A lysine on a β-strand, flanked by a threonine and a second lysine, is the landmark of this site on a T9SS type A sorting domain-containing protein from a candidate division WOR-3 bacterium. The binder is a 121-residue nanobody. However plausible they look, the structures and binding effects described here are all computed predictions, not measurements.

Target sequence (possibly one domain of the protein): MPPEIYPNPAKTYCAIRLLPTADRQSALGGLKIFNVSGKLIKEVALTGTDREIKISLKGINPGIYFLRLGTETKKFLVVKKGSHPI

Starting nanobody: QVQLQESGGGVVGPGGSLRLACAFSGRTSSITIMAWFRQTPGEERDFVAAIELGNGVTSYGDFVEGRFTITRDNAKNTVNLQMNFLKPEDTADYYCAAVVQVSPNNDDLYWGQGTQVTVSS

Predicted structure:
Amino acid sequence: MPPEIYPNPAKTYCAIRLLPTADRQSALGGLKIFNVSGKLIKEVALTGTDREIKISLKGINPGIYFLRLGTETKKFLVVKKGSHPI
Amino acid sequence: QVQLQESGGGVVGPGGSLRLACAFSGRTSSITIMAWFRQTPGEERDFVAAIELGNGVTSYGDFVEGRFTITRDNAKNTVNLQMNFLKPEDTADYYCAAVVQVSPNNDDLYWGQGTQVTVSS
């Protein structure tokens, strides 16, 4: 079952729901977030018991990012929270 | 399996306006996000704007400061970038990009060829 990133668009965090055993085996190598240039932005170590991982996006600029989990890659959109003072 | 074609670039004076368009074709039902980036020589591509096709939510880079608007034309399979109050620092190659769901577990990012915008005094 495909990983699901939420909320999408993301503001201050994103989360990914890990499915039963097969997805957890893919996740043993950890979770990585890259920008469109391929630069590693964040890396999270996972355990075989995690069912949902929340990842802070504080300090990350608005844009398109991709999340890699094992061989799977999902892209998501980051929007700026509270950007309306302007 | 997605093709992107930018248009609308050109030369304009400071304070001027341009409207960029990106036509997308091919397996368009798999596109989830359309976006614009820009690049100057020697720099990495910088995020300009994006629109999520499913819900219409938009995001803009901080430097946009309300001057640009991304919109979708559902009837023509295009997204447009209206650029107002252009400054010399907006001079760049502007690239259309599409996020495509290539399989249930994988997304990919496709790029257009770019269109040059030059803002000169």
């Amino acid at each position: 079952m495909p990983p699901e990133i939420y909320p999408n668009p993301a503001k201050t965090y994103c989360a990914i729901r890990l499915l039963p055993t097969a997805d957890r085996q893919s996740a043993l190598g950890g979770l990585k977030i890259f920008n469109v240039s391929g630069k590693l932005i964040k890396e999270v170590a996972l355990t075989g018991t995690d069912r949902e991982i929340k990842i802070s996006l504080k300090g990350i600029n608005p844009g398109i990012y991709f999340l890699r989990l094992g061989t799977e890659t999902k892209k998501f959109l980051v929007v700026k929270k509270g950007s309306h003072p302007i | 399996q997605v093709q992107l074609q930018e248009s609308g670039g050109g030369v304009v004076g400071p304070g001027g306006s341009l409207r960029l368009a990106c036509a997308f074709s091919g397996r368009t039902s798999s596109i989830t996000i359309m976006a614009w980036f820009r690049q100057t020589p020697g720099e990495e591509r910088d995020f300009v704007a994006a629109i999520e096709l499913g819900n219409g939510v938009t995001s803009y880079g901080d430097f946009v400061e309300g001057r640009f608007t991304i919109t979708r034309d559902n009837a023509k399979n295009t997204v447009n970038l209206q650029m107002n109050f252009l400054k010399p620092e907006d001079t760049a190659d502007y690239y259309c990009a599409a996020v495509v769901q290539v399989s249930p577990n994988n997304d990919d990012l496709y790029w257009g060829q770019g269109t040059q915008v030059t803002v000169s005094s």

Numbering runs sequentially along each chain and follows no antibody scheme. Target residues are marked as such, and all others belong to the nanobody.

In the starting model, CDR3 runs alongside target E72, T73, K74 and K75. Framework residues F37, F47 and W111 cover a patch formed by target V36, P62, G63 and I64, while CDR2 meets target N8, P9 and L77 to V79. Each trial mutates the baseline, meaning the best design so far, and is compared with it. Mutations carry forward only when a trial sets a new baseline.

## Trial 1: N106D

In CDR3, N106 hydrogen-bonds to the backbone of target T73. With aspartate here, predicted affinity is far lower, and no reliable binding pose emerges. Aspartate has nearly the same shape but cannot donate a side-chain hydrogen bond, and its charge may be unwelcome near target E72.

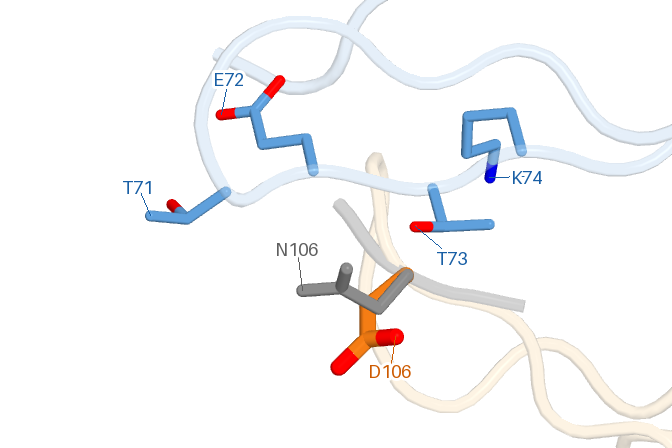
N106D laid onto the baseline pose, with the old side chain gray, the new one orange and target T71 to K74 blue. These views use one predicted model apiece and draw its polar contacts as dashes; the text follows the consensus of the predictions, so the two can differ.

## Trial 2: N105G + L109N

N105 touches target P2 and P3 and hydrogen-bonds to target E72, while L109, later in CDR3, rests against target V36 and K75. The calculation strongly disfavors the pair. It cannot place the nanobody with confidence. Glycine may loosen the loop, and asparagine is probably a poor partner for valine, but the effects cannot be separated.

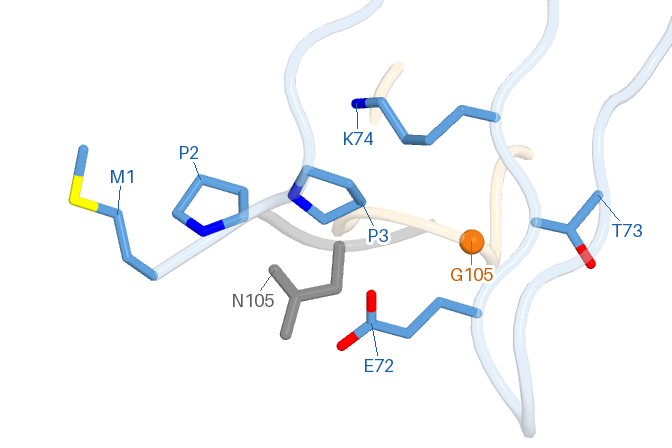
N105G laid onto the baseline pose near target P2, P3 and E72.

## Trial 3: Q101L + D107S

Q101 in CDR3 only grazes target K74. D107 forms a salt bridge with that lysine and hydrogen-bonds to the backbone of target T73 and K75. Together, the mutations are predicted to destabilize the complex severely, leaving no dependable pose. Loss of the well-connected aspartate is the likelier cause, though this trial does not isolate it.

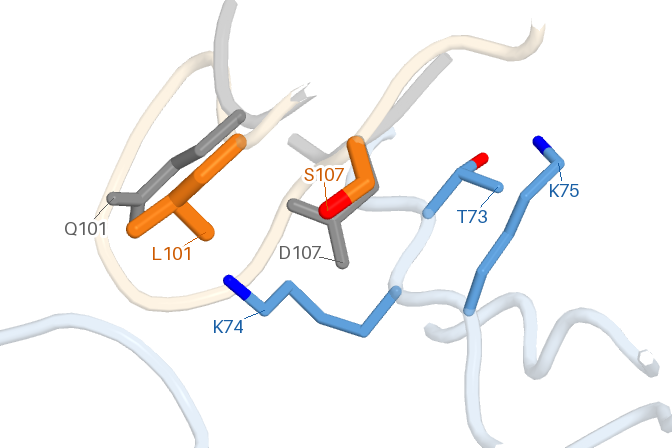
Q101L + D107S superimposed on the baseline pose beside target T73, K74 and K75.

## Trial 4: N105Y

The amide of N105 bonds to target E72, next to target P2 and P3. The predicted effect of tyrosine is positive, and N105Y enters the baseline. Y105 lies against target E72 and makes a main-chain hydrogen bond with target T73. P104 also gains a backbone hydrogen bond to target K74, and L109 reaches target F66. The ring may help seat CDR3 along the strand so that the backbones pair more fully.

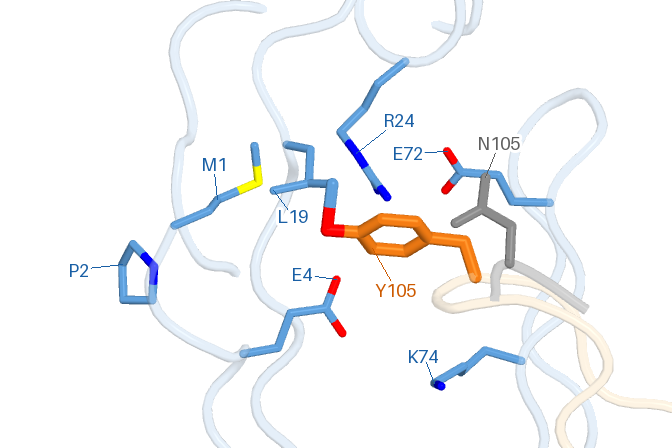
N105Y with target M1, P2, E72 and K74.

## Trial 5: V99W

V99, near the start of CDR3, sits against target I64 and K75. Tryptophan is predicted to be highly damaging. No credible pose results, probably because the indole is too bulky for a space that accommodates valine.

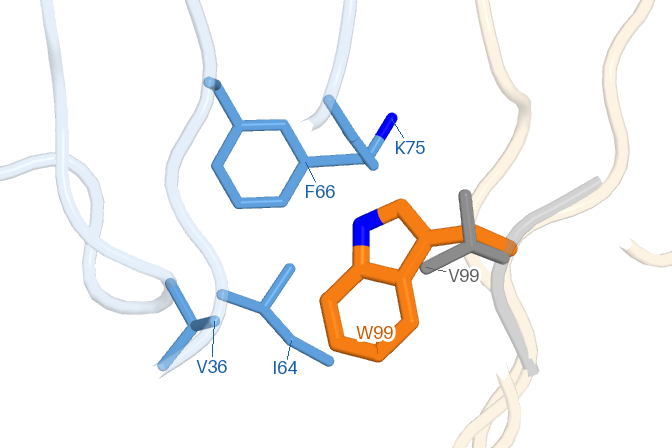
V99W laid onto the baseline pose among target V36, I64, F66 and K75.

## Trial 6: T28V + N106P

T28 in CDR1 has no lasting contact with the target, whereas N106 bonds to the target T73 backbone. Predicted affinity is lower for this pair. V28 still makes no steady contact, and P106 merely brushes target T73. The P104 bond to target K74 disappears, as does packing of Y105 on target E72 and S59 on target L77, although E44 gains a salt bridge to target K39. Proline lacks the amide and may also bend the loop out of register.

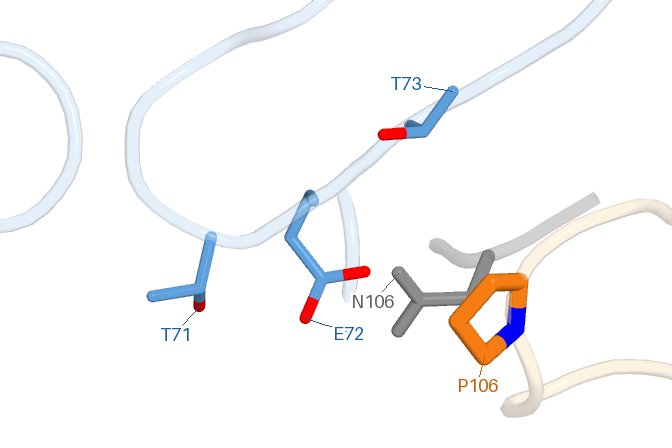
N106P beside target T71, E72 and T73.

## Trial 7: V99I + N106G

This trial enlarges V99, which contacts target I64 and K75, and removes the N106 side chain that bonds to target T73. The combination is disfavored by the calculation. I99 keeps the same partners, but G106 only skims target T73 and K74. W111 gains contact with target V36, while D107 stops packing against target K74. The missing amide is a plausible cause, though a cost from isoleucine cannot be excluded.

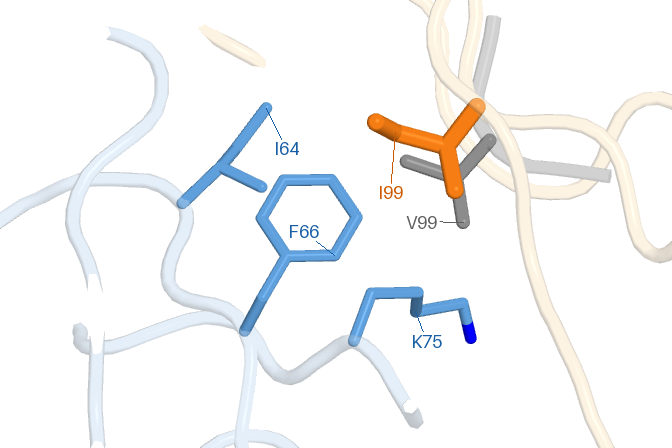
V99I with target I64, F66 and K75.

## Trial 8: Y105D + D107N

Y105 leans on target E72, and D107 pairs its charge with target K74. The predicted effect of changing both is strongly negative, and the model settles on no clear pose. The mutations take an acid away from a lysine and put one beside a glutamate, so both probably worsen the charge match.

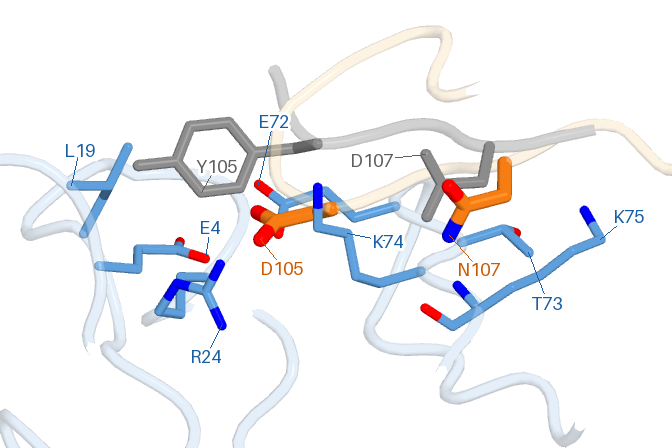
Y105D + D107N laid onto the baseline pose along target E72 to K75.

## Trial 9: N106D + D107N

Here the amide that bonds to target T73 and the acid that bridges to target K74 trade places. Predicted affinity is much lower, with no trustworthy pose. Net charge is unchanged, which suggests that the exact position of each group matters. N106D alone already carries a large predicted penalty, so the share of D107N is unknown.

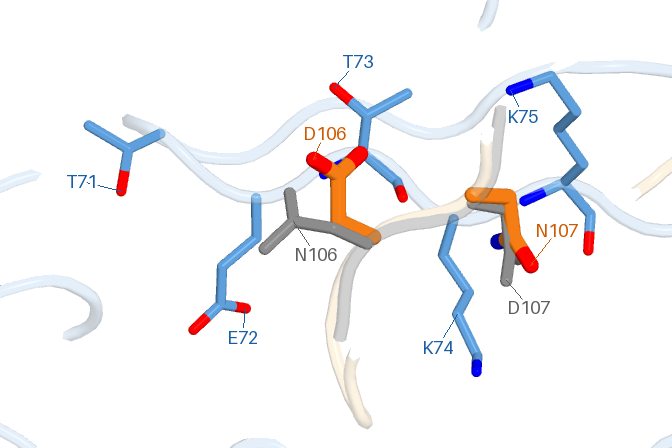
N106D + D107N superimposed on the baseline pose along target T71 to K75.

## Trial 10: N106K + L109E

Charged residues replace N106, at the target T73 backbone, and L109, which now rests on target V36 and F66. The pair is predicted to destabilize the complex greatly. The binding geometry becomes uncertain. Lysine probably cannot reproduce the short amide's hydrogen bond, and glutamate would have to shed water to sit on a nonpolar patch.

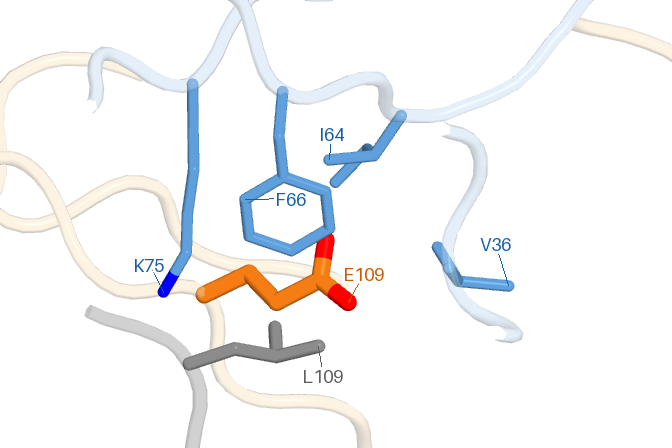
L109E with target V36, I64, F66 and K75.

## Trial 11: A35S

A35, at the end of CDR1, makes only glancing contact with target I64. Serine is predicted to be tolerated, with no clear gain or loss, and the baseline keeps alanine. S35 is just as marginal a contact, so its hydroxyl seems to fit without finding a partner.

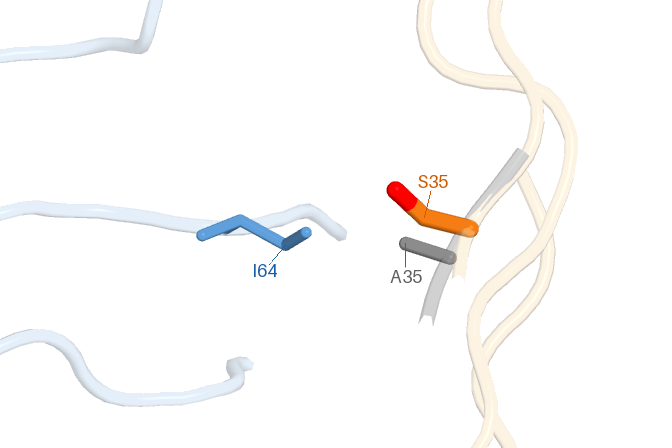
A35S near target I64.

## Trial 12: S59K + L109M

S59 in CDR2 lies against target L77 and V79 and hydrogen-bonds to the target V78 backbone. L109 covers target V36 and F66. The predicted effect is negative. M109 keeps the leucine's partners, while K59 touches target P9 and V79 but lacks the backbone bond. New contacts, from I33 to target L77 and from E44 to target N35 and K39, do not compensate. Losing the serine hydroxyl may be the main cost, although neither mutation is tested alone.

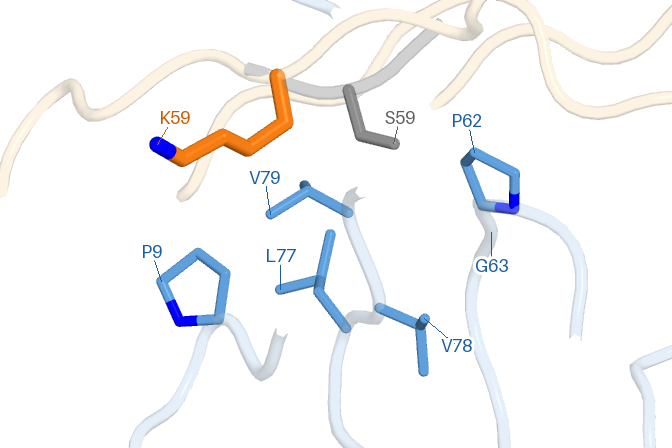
S59K with target P9, L77, V78 and V79.

## Trial 13: L109P

L109 supplies CDR3's hydrophobic contact with target V36 and F66. Proline is heavily disfavored by the calculation, which finds no convincing pose. Its ring has less reach than leucine and restricts the backbone, so it may both uncover the patch and distort the base of the loop.

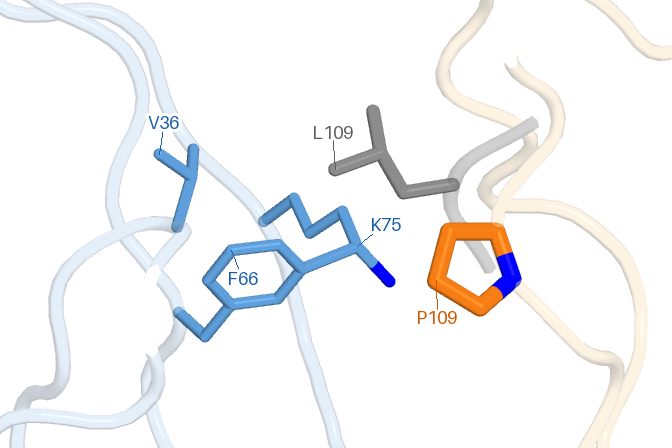
L109P laid onto the baseline pose near target V36, F66 and K75.

## Trial 14: D107Q

D107 combines a salt bridge to target K74 with hydrogen bonds to the backbone of target T73 and K75. With glutamine, predicted affinity is lower. Q107 keeps the hydrogen bonds but no longer engages target K74. Elsewhere, T32 gains contact with target K75, and S59 loses target V79. The result suggests that the charge pair adds something a neutral amide cannot replace.

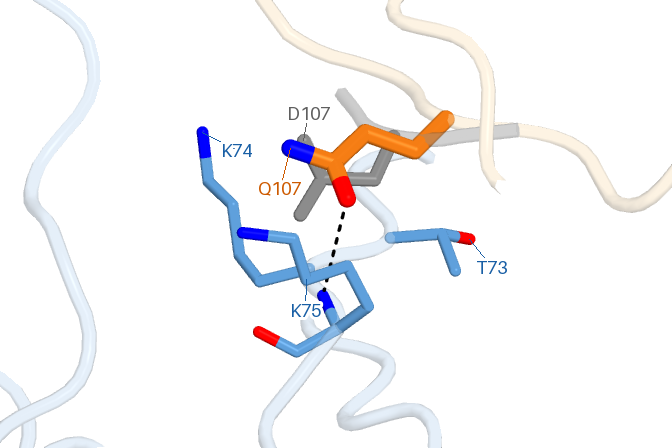
D107Q beside target T73, K74 and K75.

## Trial 15: E52D + L109I

In the baseline, E52 of CDR2 scarcely reaches target N8, and L109 sits on target V36 and F66. These conservative mutations are predicted to be highly advantageous, and both join N105Y in the new baseline. D52 hydrogen-bonds to target N8, while I109 keeps the same hydrophobic partners. In the framework, D62 gains packing against target P62, and W111 against target V36. The shorter acid may be better placed for its hydrogen bond, and β-branched isoleucine may steady CDR3, but the credit belongs to the pair.

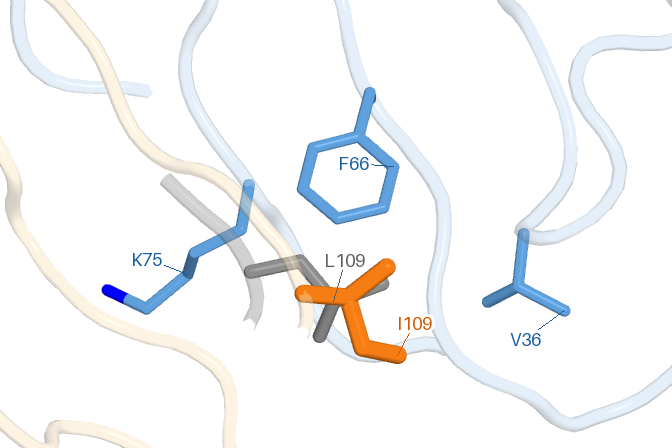
L109I with target V36, F66 and K75.

## Trial 16: Y105D + D107E

Y105 now contacts target M1, P2, P3 and E72, and D107 still bridges to target K74. Predicted affinity is far lower with the two replacements. Both positions keep their main-chain pairing with target T73, but D105 gives up the N-terminal contacts and puts a negative charge close to target E72. E107 bridges to target K75 instead, and P104 loses target P2. Repulsion, lost packing and the redirected salt bridge could all contribute.

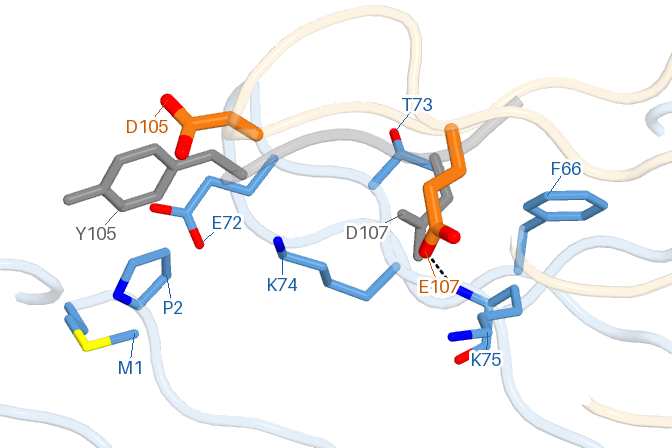
Y105D + D107E with target M1, P2 and E72 to K75.

## Trial 17: D107V + I109M

This trial replaces D107, which holds target T73 to K75, and I109, which covers target V36 and F66. The calculation disfavors it by a wide margin. M109 keeps the same partners, while V107 touches target F66 and T73 without any of the aspartate's polar bonds. P104 loses target P2 and K74, and V99 loses target K75. A new salt bridge from D52 to target K75 is among the gains, but these apparently cannot offset a looser hold on the strand.

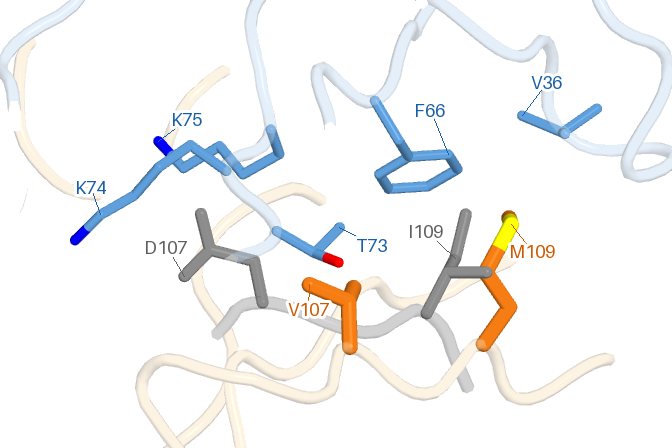
D107V + I109M with target V36, F66 and T73 to K75.

## Trial 18: D107S

D107, the partner of target K74 and the neighboring backbone, now becomes serine with no accompanying mutation. The change is predicted to be very damaging. S107 keeps the main-chain bond with target T73 and still touches target K75, but loses both the salt bridge and the hydrogen bond to the target K75 backbone. Packing also lapses between P104 and target P2, Y105 and target P3, and I109 and target F66. Serine is uncharged and probably too short for the bond that glutamine preserves, which may explain its larger penalty.

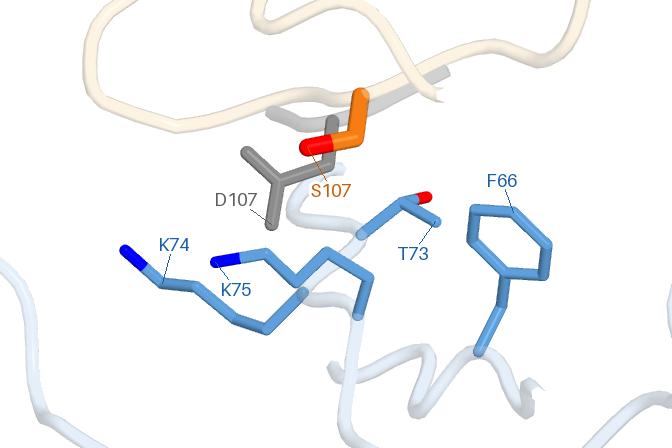
D107S with target F66, T73, K74 and K75.

## The final design

The best design overall is the baseline from trial 15, carrying E52D + N105Y + L109I. Its predicted affinity is far higher than that of the starting nanobody, and its interface is modelled with moderate confidence.

Final nanobody: QVQLQESGGGVVGPGGSLRLACAFSGRTSSITIMAWFRQTPGEERDFVAAIDLGNGVTSYGDFVEGRFTITRDNAKNTVNLQMNFLKPEDTADYYCAAVVQVSPYNDDIYWGQGTQVTVSS

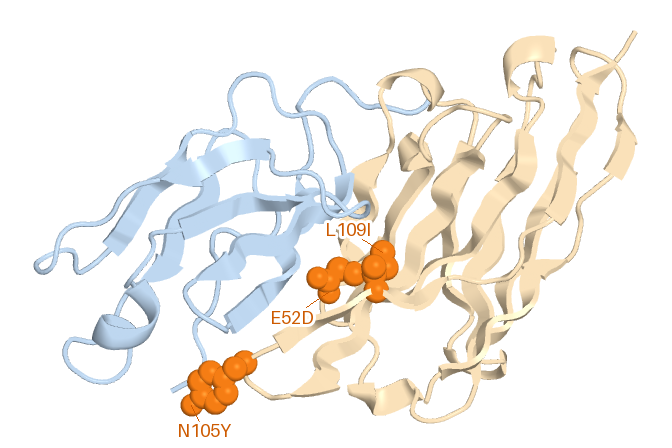
The whole final complex, with the target pale blue, the nanobody pale orange and the side chains from E52D + N105Y + L109I as orange spheres.

## What the target wants from a binder

The predictions favor a CDR3 that pairs with the strand from target E72 to K75. Position 107 is best served by aspartate, which reaches both the charge of target K74 and the backbone of target K75. Asparagine is preferred at 106 for the target T73 backbone, and tyrosine at 105 to lie against target E72 and the target's N-terminus.

Beside the strand, the models favor moderately sized aliphatic residues, V99 and I109, over target V36, I64 and F66. Framework F37, F47 and W111 extend this nonpolar face, though no trial tests them. In CDR2, short polar side chains appear to suit target N8 (D52) and the target V78 backbone (S59), on evidence from paired mutations only.

The calculations argue against replacing D107, putting an acid at 106, crowding 99 with tryptophan or placing proline at 109. Paired mutations also warn against an acid or glycine at 105, other substitutes for the amide at 106, lysine at 59, and polar or charged residues at 109.